# Minibinder mutations against a pyridoxamine 5'-phosphate oxidase domain

The target was a bacterial pyridoxamine 5'-phosphate oxidase N-terminal domain-containing protein.

Target sequence: MGSHNFKHVITDEADLRTVLGIPSQMAADKVIDHIDQHCAALIAKSPFLIIASADADGNMDVSPKGDPAGFVKVLDAKTLVIPDRKGNKRGDTFTNILKNPRVALIFLTPGYQETLRVSGTAKIVRDSDLLQSFAHHGTLPLFATVVNVEKALFHCAKCIIRSGLWEHTGVEGVPSLGTVLVDHAELDQTPEEVQRSLDESLVNNLY

Starting binder: MELSIWQKIKLVELTYDAYQAVEEGDTERLEATLDEIMDLGVDLETLLRQARDFNYPPSFLEAAAEAWRRVERRRRRRRRR

Backbone model:
Amino acid sequence: MGSHNFKHVITDEADLRTVLGIPSQMAADKVIDHIDQHCAALIAKSPFLIIASADADGNMDVSPKGDPAGFVKVLDAKTLVIPDRKGNKRGDTFTNILKNPRVALIFLTPGYQETLRVSGTAKIVRDSDLLQSFAHHGTLPLFATVVNVEKALFHCAKCIIRSGLWEHTGVEGVPSLGTVLVDHAELDQTPEEVQRSLDESLVNNLY
Amino acid sequence: MELSIWQKIKLVELTYDAYQAVEEGDTERLEATLDEIMDLGVDLETLLRQARDFNYPPSFLEAAAEAWRRVERRRRRRRRR
């Protein structure tokens, strides 16, 4: 447990509202309960999303999902389908969904300053005709996450603008994943050996 | 009408393609897209109901219905020969 004692902790909504204020009617009303044509158009151009899930106790996980733009399919105005391909087999998102079906999604579209947020409930399905609709280079996804949409919201992400998120193409002074894994998993391999294995997996197992 | 999963996905995509054709004034693309929708076994009532569910504007629904009738007549003439 941290040793620092904070003196001014906000503990109820009334205190929060004295600082944050009350949202405008427009801000309150921009949430819809389905996927309309605007939502569908953005989803068709989105190559990336983050899905949030939680176990039965509320322990949260977030996971990136990415594929060529439009990989999330809209089945109808209340239903999205997310294909799930090979990963590191941890499956934290999927085990959470089995215990707690509530999920939230944020769609990120490079070059676009708005985000689409969707929340609802999910199930994990492996119906063969569904999986075949996602075939890519002869490879099927392992299964799909089907989301029943309860809320959808376009949100202006000033944080994307402030950070220049779509403008950066490189970074210096950060550790390689090979180094991180050697240290965190206490591996006997060198960082270079681990990094070589990771690079080979990207070549051979991307789909 | 009960569509398969693949047909439902395709119908959503084709409906957006048809809408884009209307916005661009591309009559040939609109009619080709509606022809594809008909190949799914979808009727006009189903197309318009889905378009309403996604909140497409009434002007699109009107344009789609008019073009649908032209495509339908063309398909009937092809089958009778």
């Amino acid at each position: 447990m941290g040793s620092h004692n904070f003196k001014h902790v906000i503990t109820d909504e009334a205190d929060l509202r004295t600082v944050l204020g009350i949202p405008s009617q427009m801000a309150a009303d921009k949430v819809i309960d389905h996927i309309d044509q605007h939502c569908a158009a953005l989803i068709a151009k989105s190559p990336f999303l983050i899905i949030a899930s939680a176990d039965a106790d509320g322990n949260m996980d977030v996971s990136p999902k990415g594929d060529p733009a439009g990989f999330v399919k809209v089945l109808d105005a209340k239903t999205l389908v997310i294909p799930d391909r090979k990963g590191n087999k941890r499956g934290d998102t999927f085990t959470n969904i089995l215990k707690n079906p509530r999920v939230a999604l944020i769609f990120l579209t490079p070059g676009y300053q708005e985000t689409l947020r969707v929340s609802g409930t999910a199930k994990i399905v492996r119906d063969s005709d569904l999986l075949q609709s996602f075939a890519h280079h002869g490879t099927l996804p392992l299964f799909a996450t089907v989301v029943n949409v309860e809320k959808a919201l376009f949100h202006c992400a000033k944080c994307i603008i402030r950070s220049g998120l779509w403008e950066h193409t490189g970074v210096e002074g950060v550790p390689s994943l090979g180094t991180v894994l050697v240290d965190h998993a206490e591996l006997d391999q060198t960082p270079e050996e681990v990094q070589r294995s990771l690079d080979e997996s990207l070549v051979n197992n991307l789909y | 009408m009960e569509l398969s999963i693949w047909q439902k996905i395709k119908l959503v995509e084709l409906t957006y393609d048809a809408y884009q054709a209307v916005e661009e004034g591309d009559t040939e693309r609109l009619e080709a897209t509606l022809d594809e929708i008909m190949d799914l076994g979808v009727d006009l009532e189903t197309l318009l109901r889905q378009a309403r569910d996604f909140n497409y504007p009434p002007s699109f629904l009107e344009a789609a219905a008019e073009a649908w009738r032209r495509v339908e007549r063309r398909r009937r003439r092809r089958r009778r020969r």

All structures and changes in binding described here were predicted by computation, and none was checked experimentally.

## Helix 1 and the end of helix 3

The first variant combined I9L and F54N. Binder Ile9, in helix 1, had rested on target Lys73 and Leu75. Phe54, in helix 3, had lain against target Ile35, Asp36, Ala40, Val74, Asp76 and Ala77, with a hydrogen bond between its backbone and that of Gln37. Predicted binding was greatly reduced, and no reliable pose emerged. A small polar amide probably could not replace the ring, although I9L may have contributed.

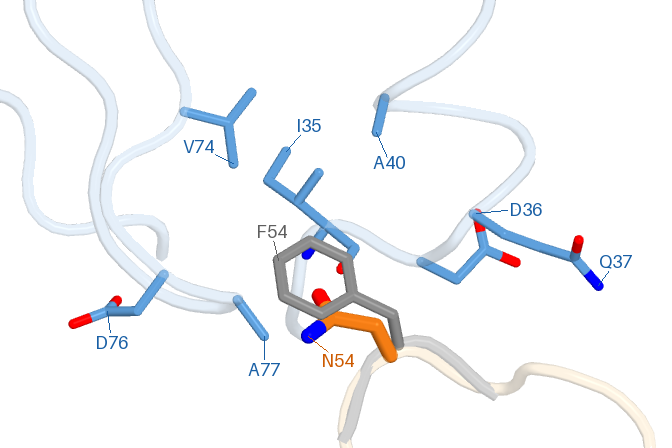
F54N overlaid on the earlier pose near target Ile35, Ala40 and Val74, with the old side chain gray, the new one orange and target residues blue. The close-ups each come from a single predicted structure, whose polar contacts are dashed; the text goes by what most predictions agree on, which may be fewer bonds.

Next came I5V, E13P and Y56F. Binder Ile5 had touched target Leu130, Glu13 had formed a salt bridge with Lys73, and the loop residue Tyr56 had leaned on Gln37. This variant ranked lower than the starting design, which stayed the incumbent. Val5 reached Asp129 and Leu130, and Phe56 still met Gln37, but Pro13 made no lasting contact, and binder Asn55 lost its hydrogen bond to His34 and its contact with Asp36. Losing the salt bridge and putting proline in a helix were both plausible costs.

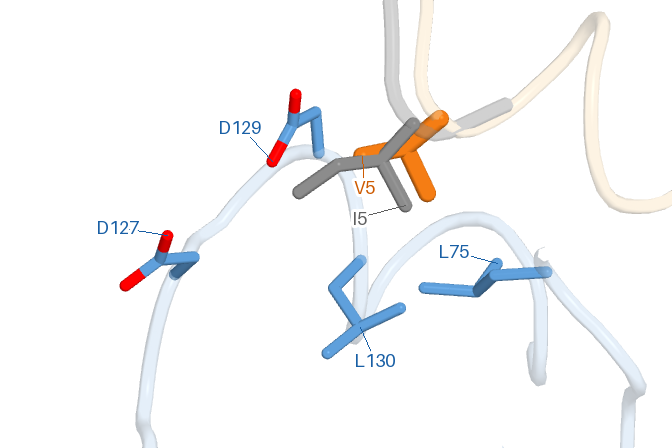
I5V beside target Asp129 and Leu130.

E13Y and P57T replaced the salt-bridging glutamate and a loop proline that had only grazed target Gln37. The pair came out far behind in the prediction and could not be placed with confidence. Tyrosine lacks the charge to pair with Lys73, and threonine may have loosened the loop.

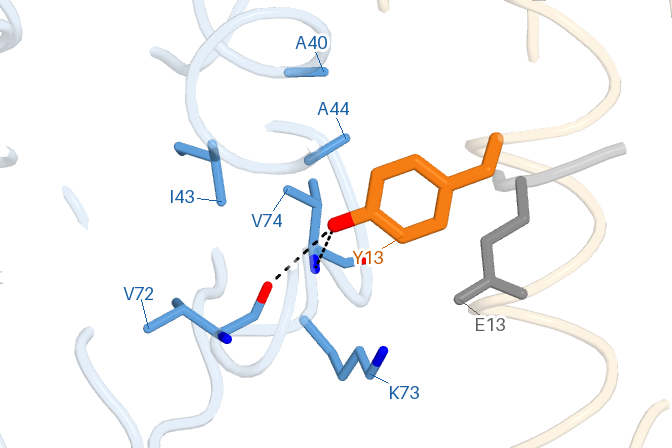
E13Y near target Lys73 and Val74.

Y16V and L44E changed a helix 1 tyrosine that had sat against target Ala41 and a helix 3 leucine with no regular target contact. Predicted binding improved, making this the incumbent. Val16 touched both Ala40 and Ala41, Glu44 stayed off the target, and binder Asn55 lost contact with Asp36. A compact side chain may have fitted the alanine patch better, though its effect was not separated from that of L44E.

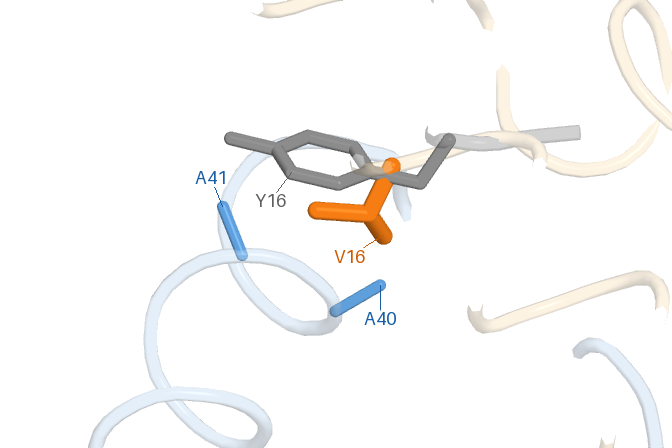
Y16V with target Ala40 and Ala41.

K8D, E13L and P57L followed. Binder Lys8 had lain on target Leu75, Glu13 had paired with Lys73, and Pro57 had brushed Gln37. By the model, this variant was much less likely to bind, and its pose was uncertain. Aspartate lacks the long hydrocarbon stem that lysine can lay on a leucine, and Leu13 could not form a salt bridge, so several losses may have added up.

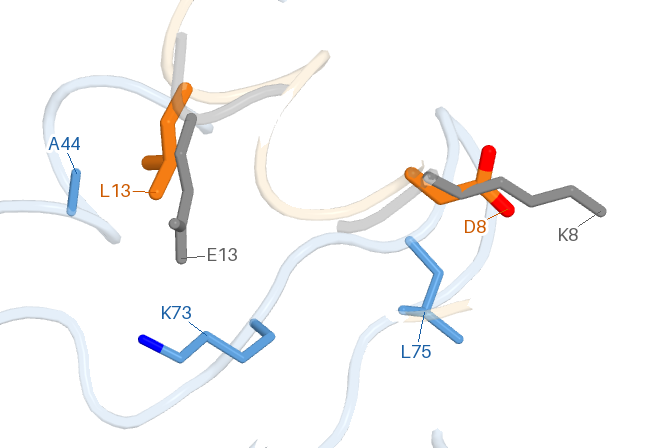
K8D and E13L near target Lys73 and Leu75.

## The loop after helix 3 and the neighboring helix face

Another variant carried Q20E, N55R and Y56Q. Binder Gln20 had barely reached target Lys45, Asn55 had hydrogen-bonded to His34 and, through a backbone interaction, to Gln37, and Tyr56 had covered Gln37. It ranked far below the incumbent, with no dependable pose. Arginine may have been too long for the bond to His34, while glutamine gave up the flat ring at position 56.

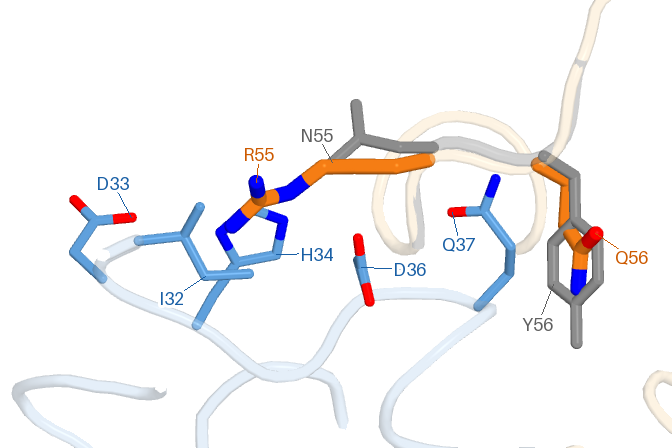
N55R and Y56Q superimposed on the earlier pose near target His34, Asp36 and Gln37.

F54P and Y56I removed both aromatic rings in this segment, one from the patch around target Ile35 and Val74 and the other from Gln37. Predicted binding fell sharply, and the model settled on no clear arrangement. Proline has neither phenylalanine's reach nor a backbone NH, so it probably disturbed both the packing and the local backbone.

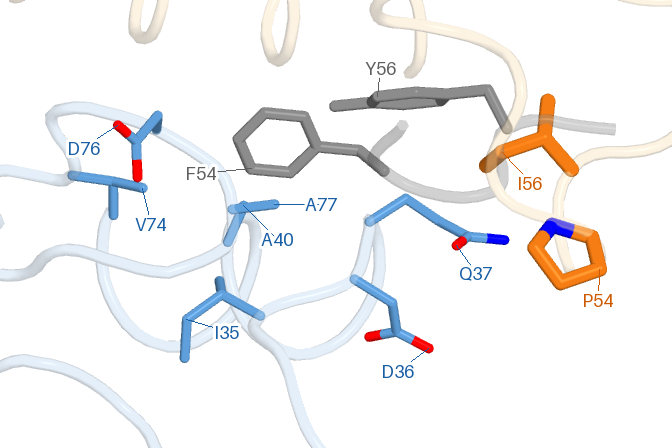
F54P and Y56I laid onto the earlier pose near target Ile35, Gln37 and Val74.

V12T and Y56N put polar groups where the binder had touched target Val74 and Gln37, respectively. The variant came out behind in the prediction. Both contacts survived, and Thr12 even added a hydrogen bond to the backbone of Val74. That bond may not have repaid the cost of taking a hydroxyl out of water, or Asn56 may have covered Gln37 less well than a ring.

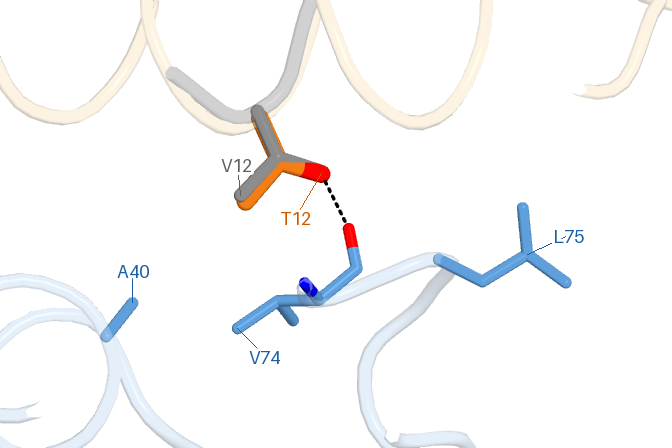
V12T beside target Val74 and Leu75.

I9T was paired with P57A, altering the isoleucine on target Lys73 and Leu75 and the proline at the edge of Gln37. This design ranked much lower. Thr9 and Ala57 kept the same partners, so the contacts alone did not explain the drop. Less nonpolar surface at position 9 or a more flexible loop could have been responsible.

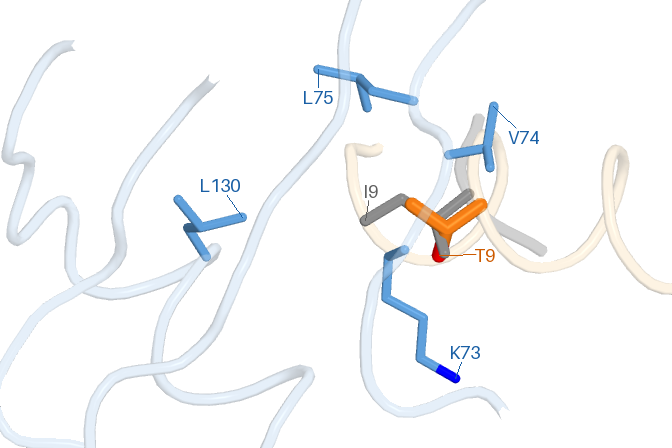
I9T among target Lys73, Val74, Leu75 and Leu130.

I5V returned alongside F54M, shortening the side chain on target Leu130 and replacing the ring near Ile35 and Val74. The model rated this pair far less likely to bind and offered no trustworthy pose. Val5 had been compatible with a defined pose earlier, which pointed toward Met54. A flexible chain, even a hydrophobic one, may have been a poor substitute for a rigid ring.

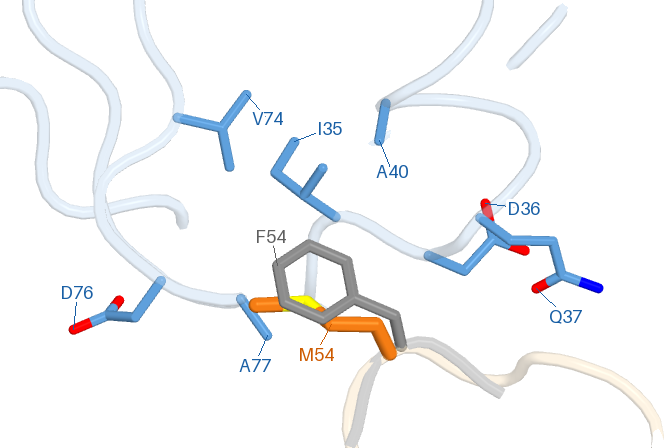
F54M overlaid on the earlier pose near target Ile35, Ala40 and Val74.

K8F, E13D and Y56H changed the binder's contacts with target Leu75, Lys73 and Gln37, in that order. Predicted binding was strongly reduced, with no well-defined complex. Aspartate kept the negative charge but may have been too short to reach Lys73. The bulky Phe8 or the more polar His56 could equally have been at fault.

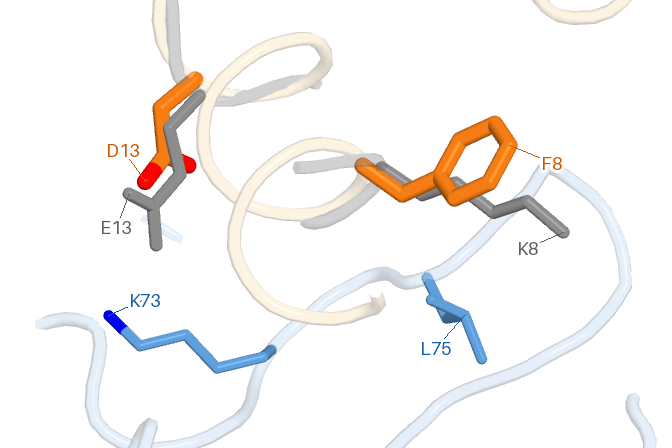
K8F and E13D near target Leu75 and Lys73.

## The rim and the surrounding scaffold

Q20E appeared again, now with N55S. Binder Gln20 had skimmed target Lys45, and Asn55 had hydrogen-bonded to His34 and Gln37. The variant ranked higher and became the incumbent. Ser55 kept both bonds, while Glu20 still only brushed Lys45. Serine may have made those bonds with less bulk, or glutamate may have been drawn to the lysine, though no salt bridge appeared. The result also suggested that the loop mutations had caused the earlier setback involving Q20E.

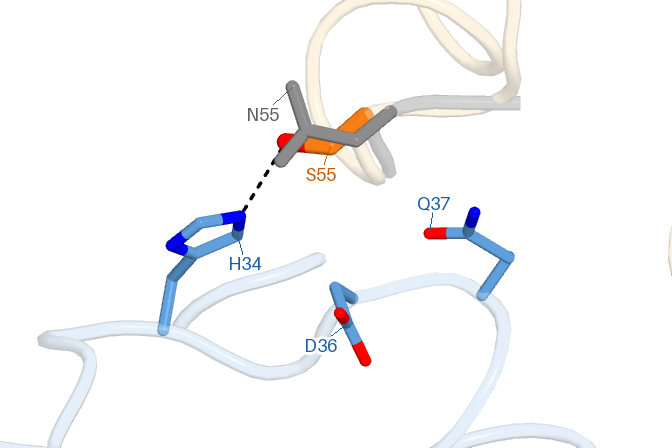
N55S with target His34, Asp36 and Gln37.

M1Q and E62R altered the binder's N-terminus and helix 4, neither residue having had a persistent target contact. Predicted binding was essentially unchanged, so the incumbent stayed. The new residues also remained clear of the target, which probably explained why even a charge reversal mattered little.

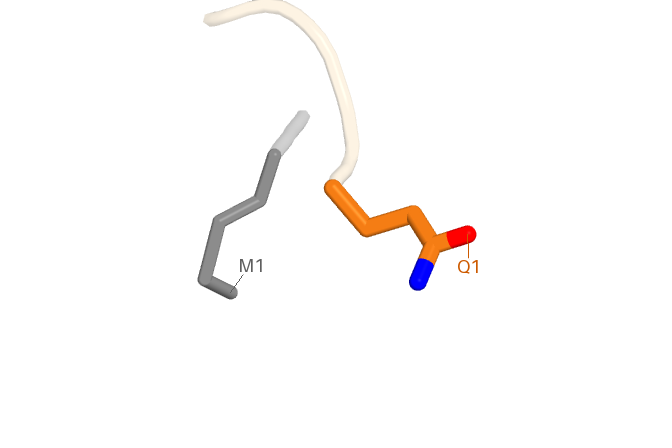
M1Q, with no target residue close enough to draw.

E62R was then combined with L47F, in helix 3, where the leucine had likewise made no steady contact. The variant ranked about level with the incumbent and was not kept. Neither Phe47 nor Arg62 engaged the target, and the scaffold apparently tolerated the larger ring.

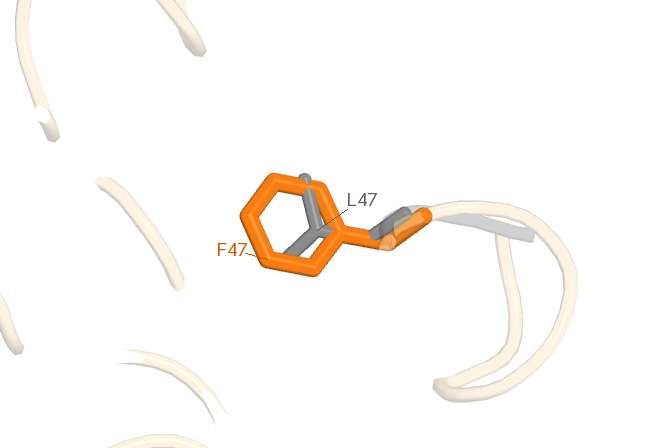
L47F, with no target residue near enough to show.

Y19A, V42I and E66R were tried together. In the incumbent, Tyr19 of helix 1 had rested on target Gln37, whereas Val42 in a loop and Glu66 in helix 4 had no regular partner on the target. This variant came out ahead in the prediction and took over as the incumbent. None of the new residues held a target contact, leaving the gain unexplained by direct interactions. Less crowding near Gln37, better internal packing and the shift in charge were all possibilities.

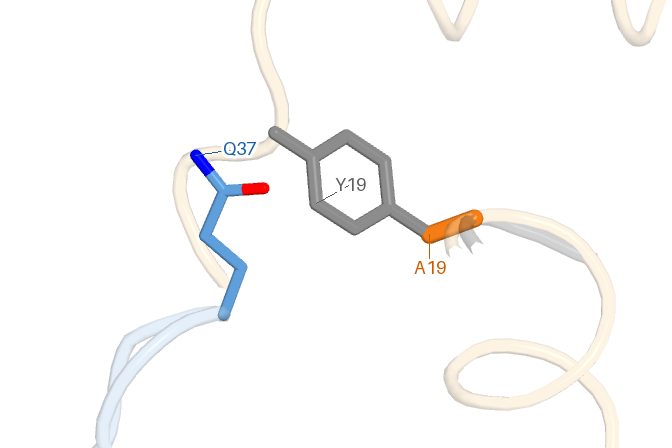
Y19A near target Gln37.

R29A and R49Q removed positive charges from helices 2 and 3, at positions that had stayed off the target. The ranking hardly moved, and the incumbent was retained. Ala29 and Gln49 made no lasting contacts either, consistent with these positions lying outside the interface.

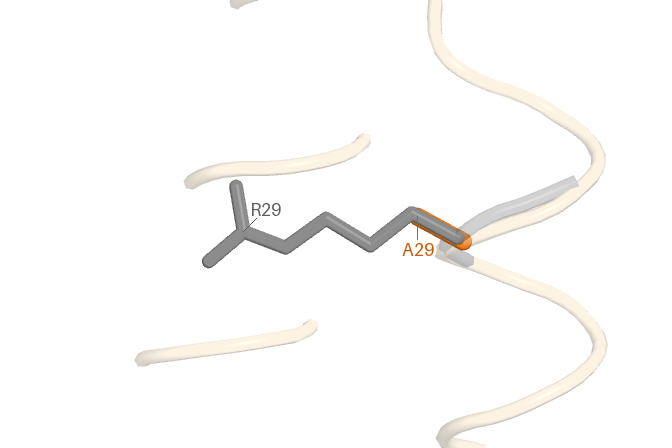
R29A, with no target residue within drawing range.

## The whole interface

The best design carried Y16V, Y19A, Q20E, V42I, L44E, N55S and E66R. It ranked far higher than the starting binder, and its interface was predicted with confidence.

Best design: MELSIWQKIKLVELTVDAAEAVEEGDTERLEATLDEIMDLGIDEETLLRQARDFSYPPSFLEAAARAWRRVERRRRRRRRR

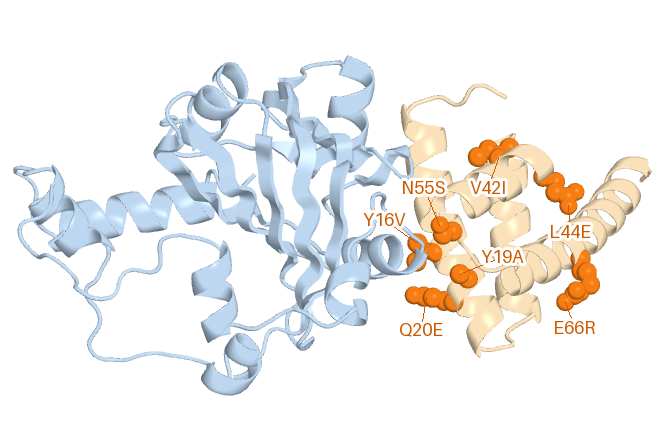
The final complex, with the target pale blue, the binder pale orange and side chains that differ from the start as orange spheres.

The predictions favored keeping binder Phe54 against the patch around target Ile35, Ala40, Val74 and Ala77, with its backbone bonded to Gln37. Beside it, they favored a small polar residue such as Ser55 bonded to target His34, Tyr56 on Gln37, and proline at position 57. The hydrogen bond between Ser55 and Gln37 did not persist in the best design.

Along helix 1, the preferred pattern was nonpolar Ile9 and Val12 on the target's Lys73 to Leu75 strand, the long Lys8 on Leu75, Glu13 paired with Lys73, and a compact Val16 on Ala40 and Ala41. Binder Ile5 and Trp6 covered target Leu130 and Ser133, though Trp6 was never varied.

Every variant that replaced Phe54, Glu13, Tyr56 or Pro57 ranked lower, as did those putting threonine at position 9 or 12. Since mutations always came in groups, these were trends rather than isolated effects. Overall, the predictions favored leaving those central residues alone, avoiding proline within helix 1, and trying smaller side chains around the rim.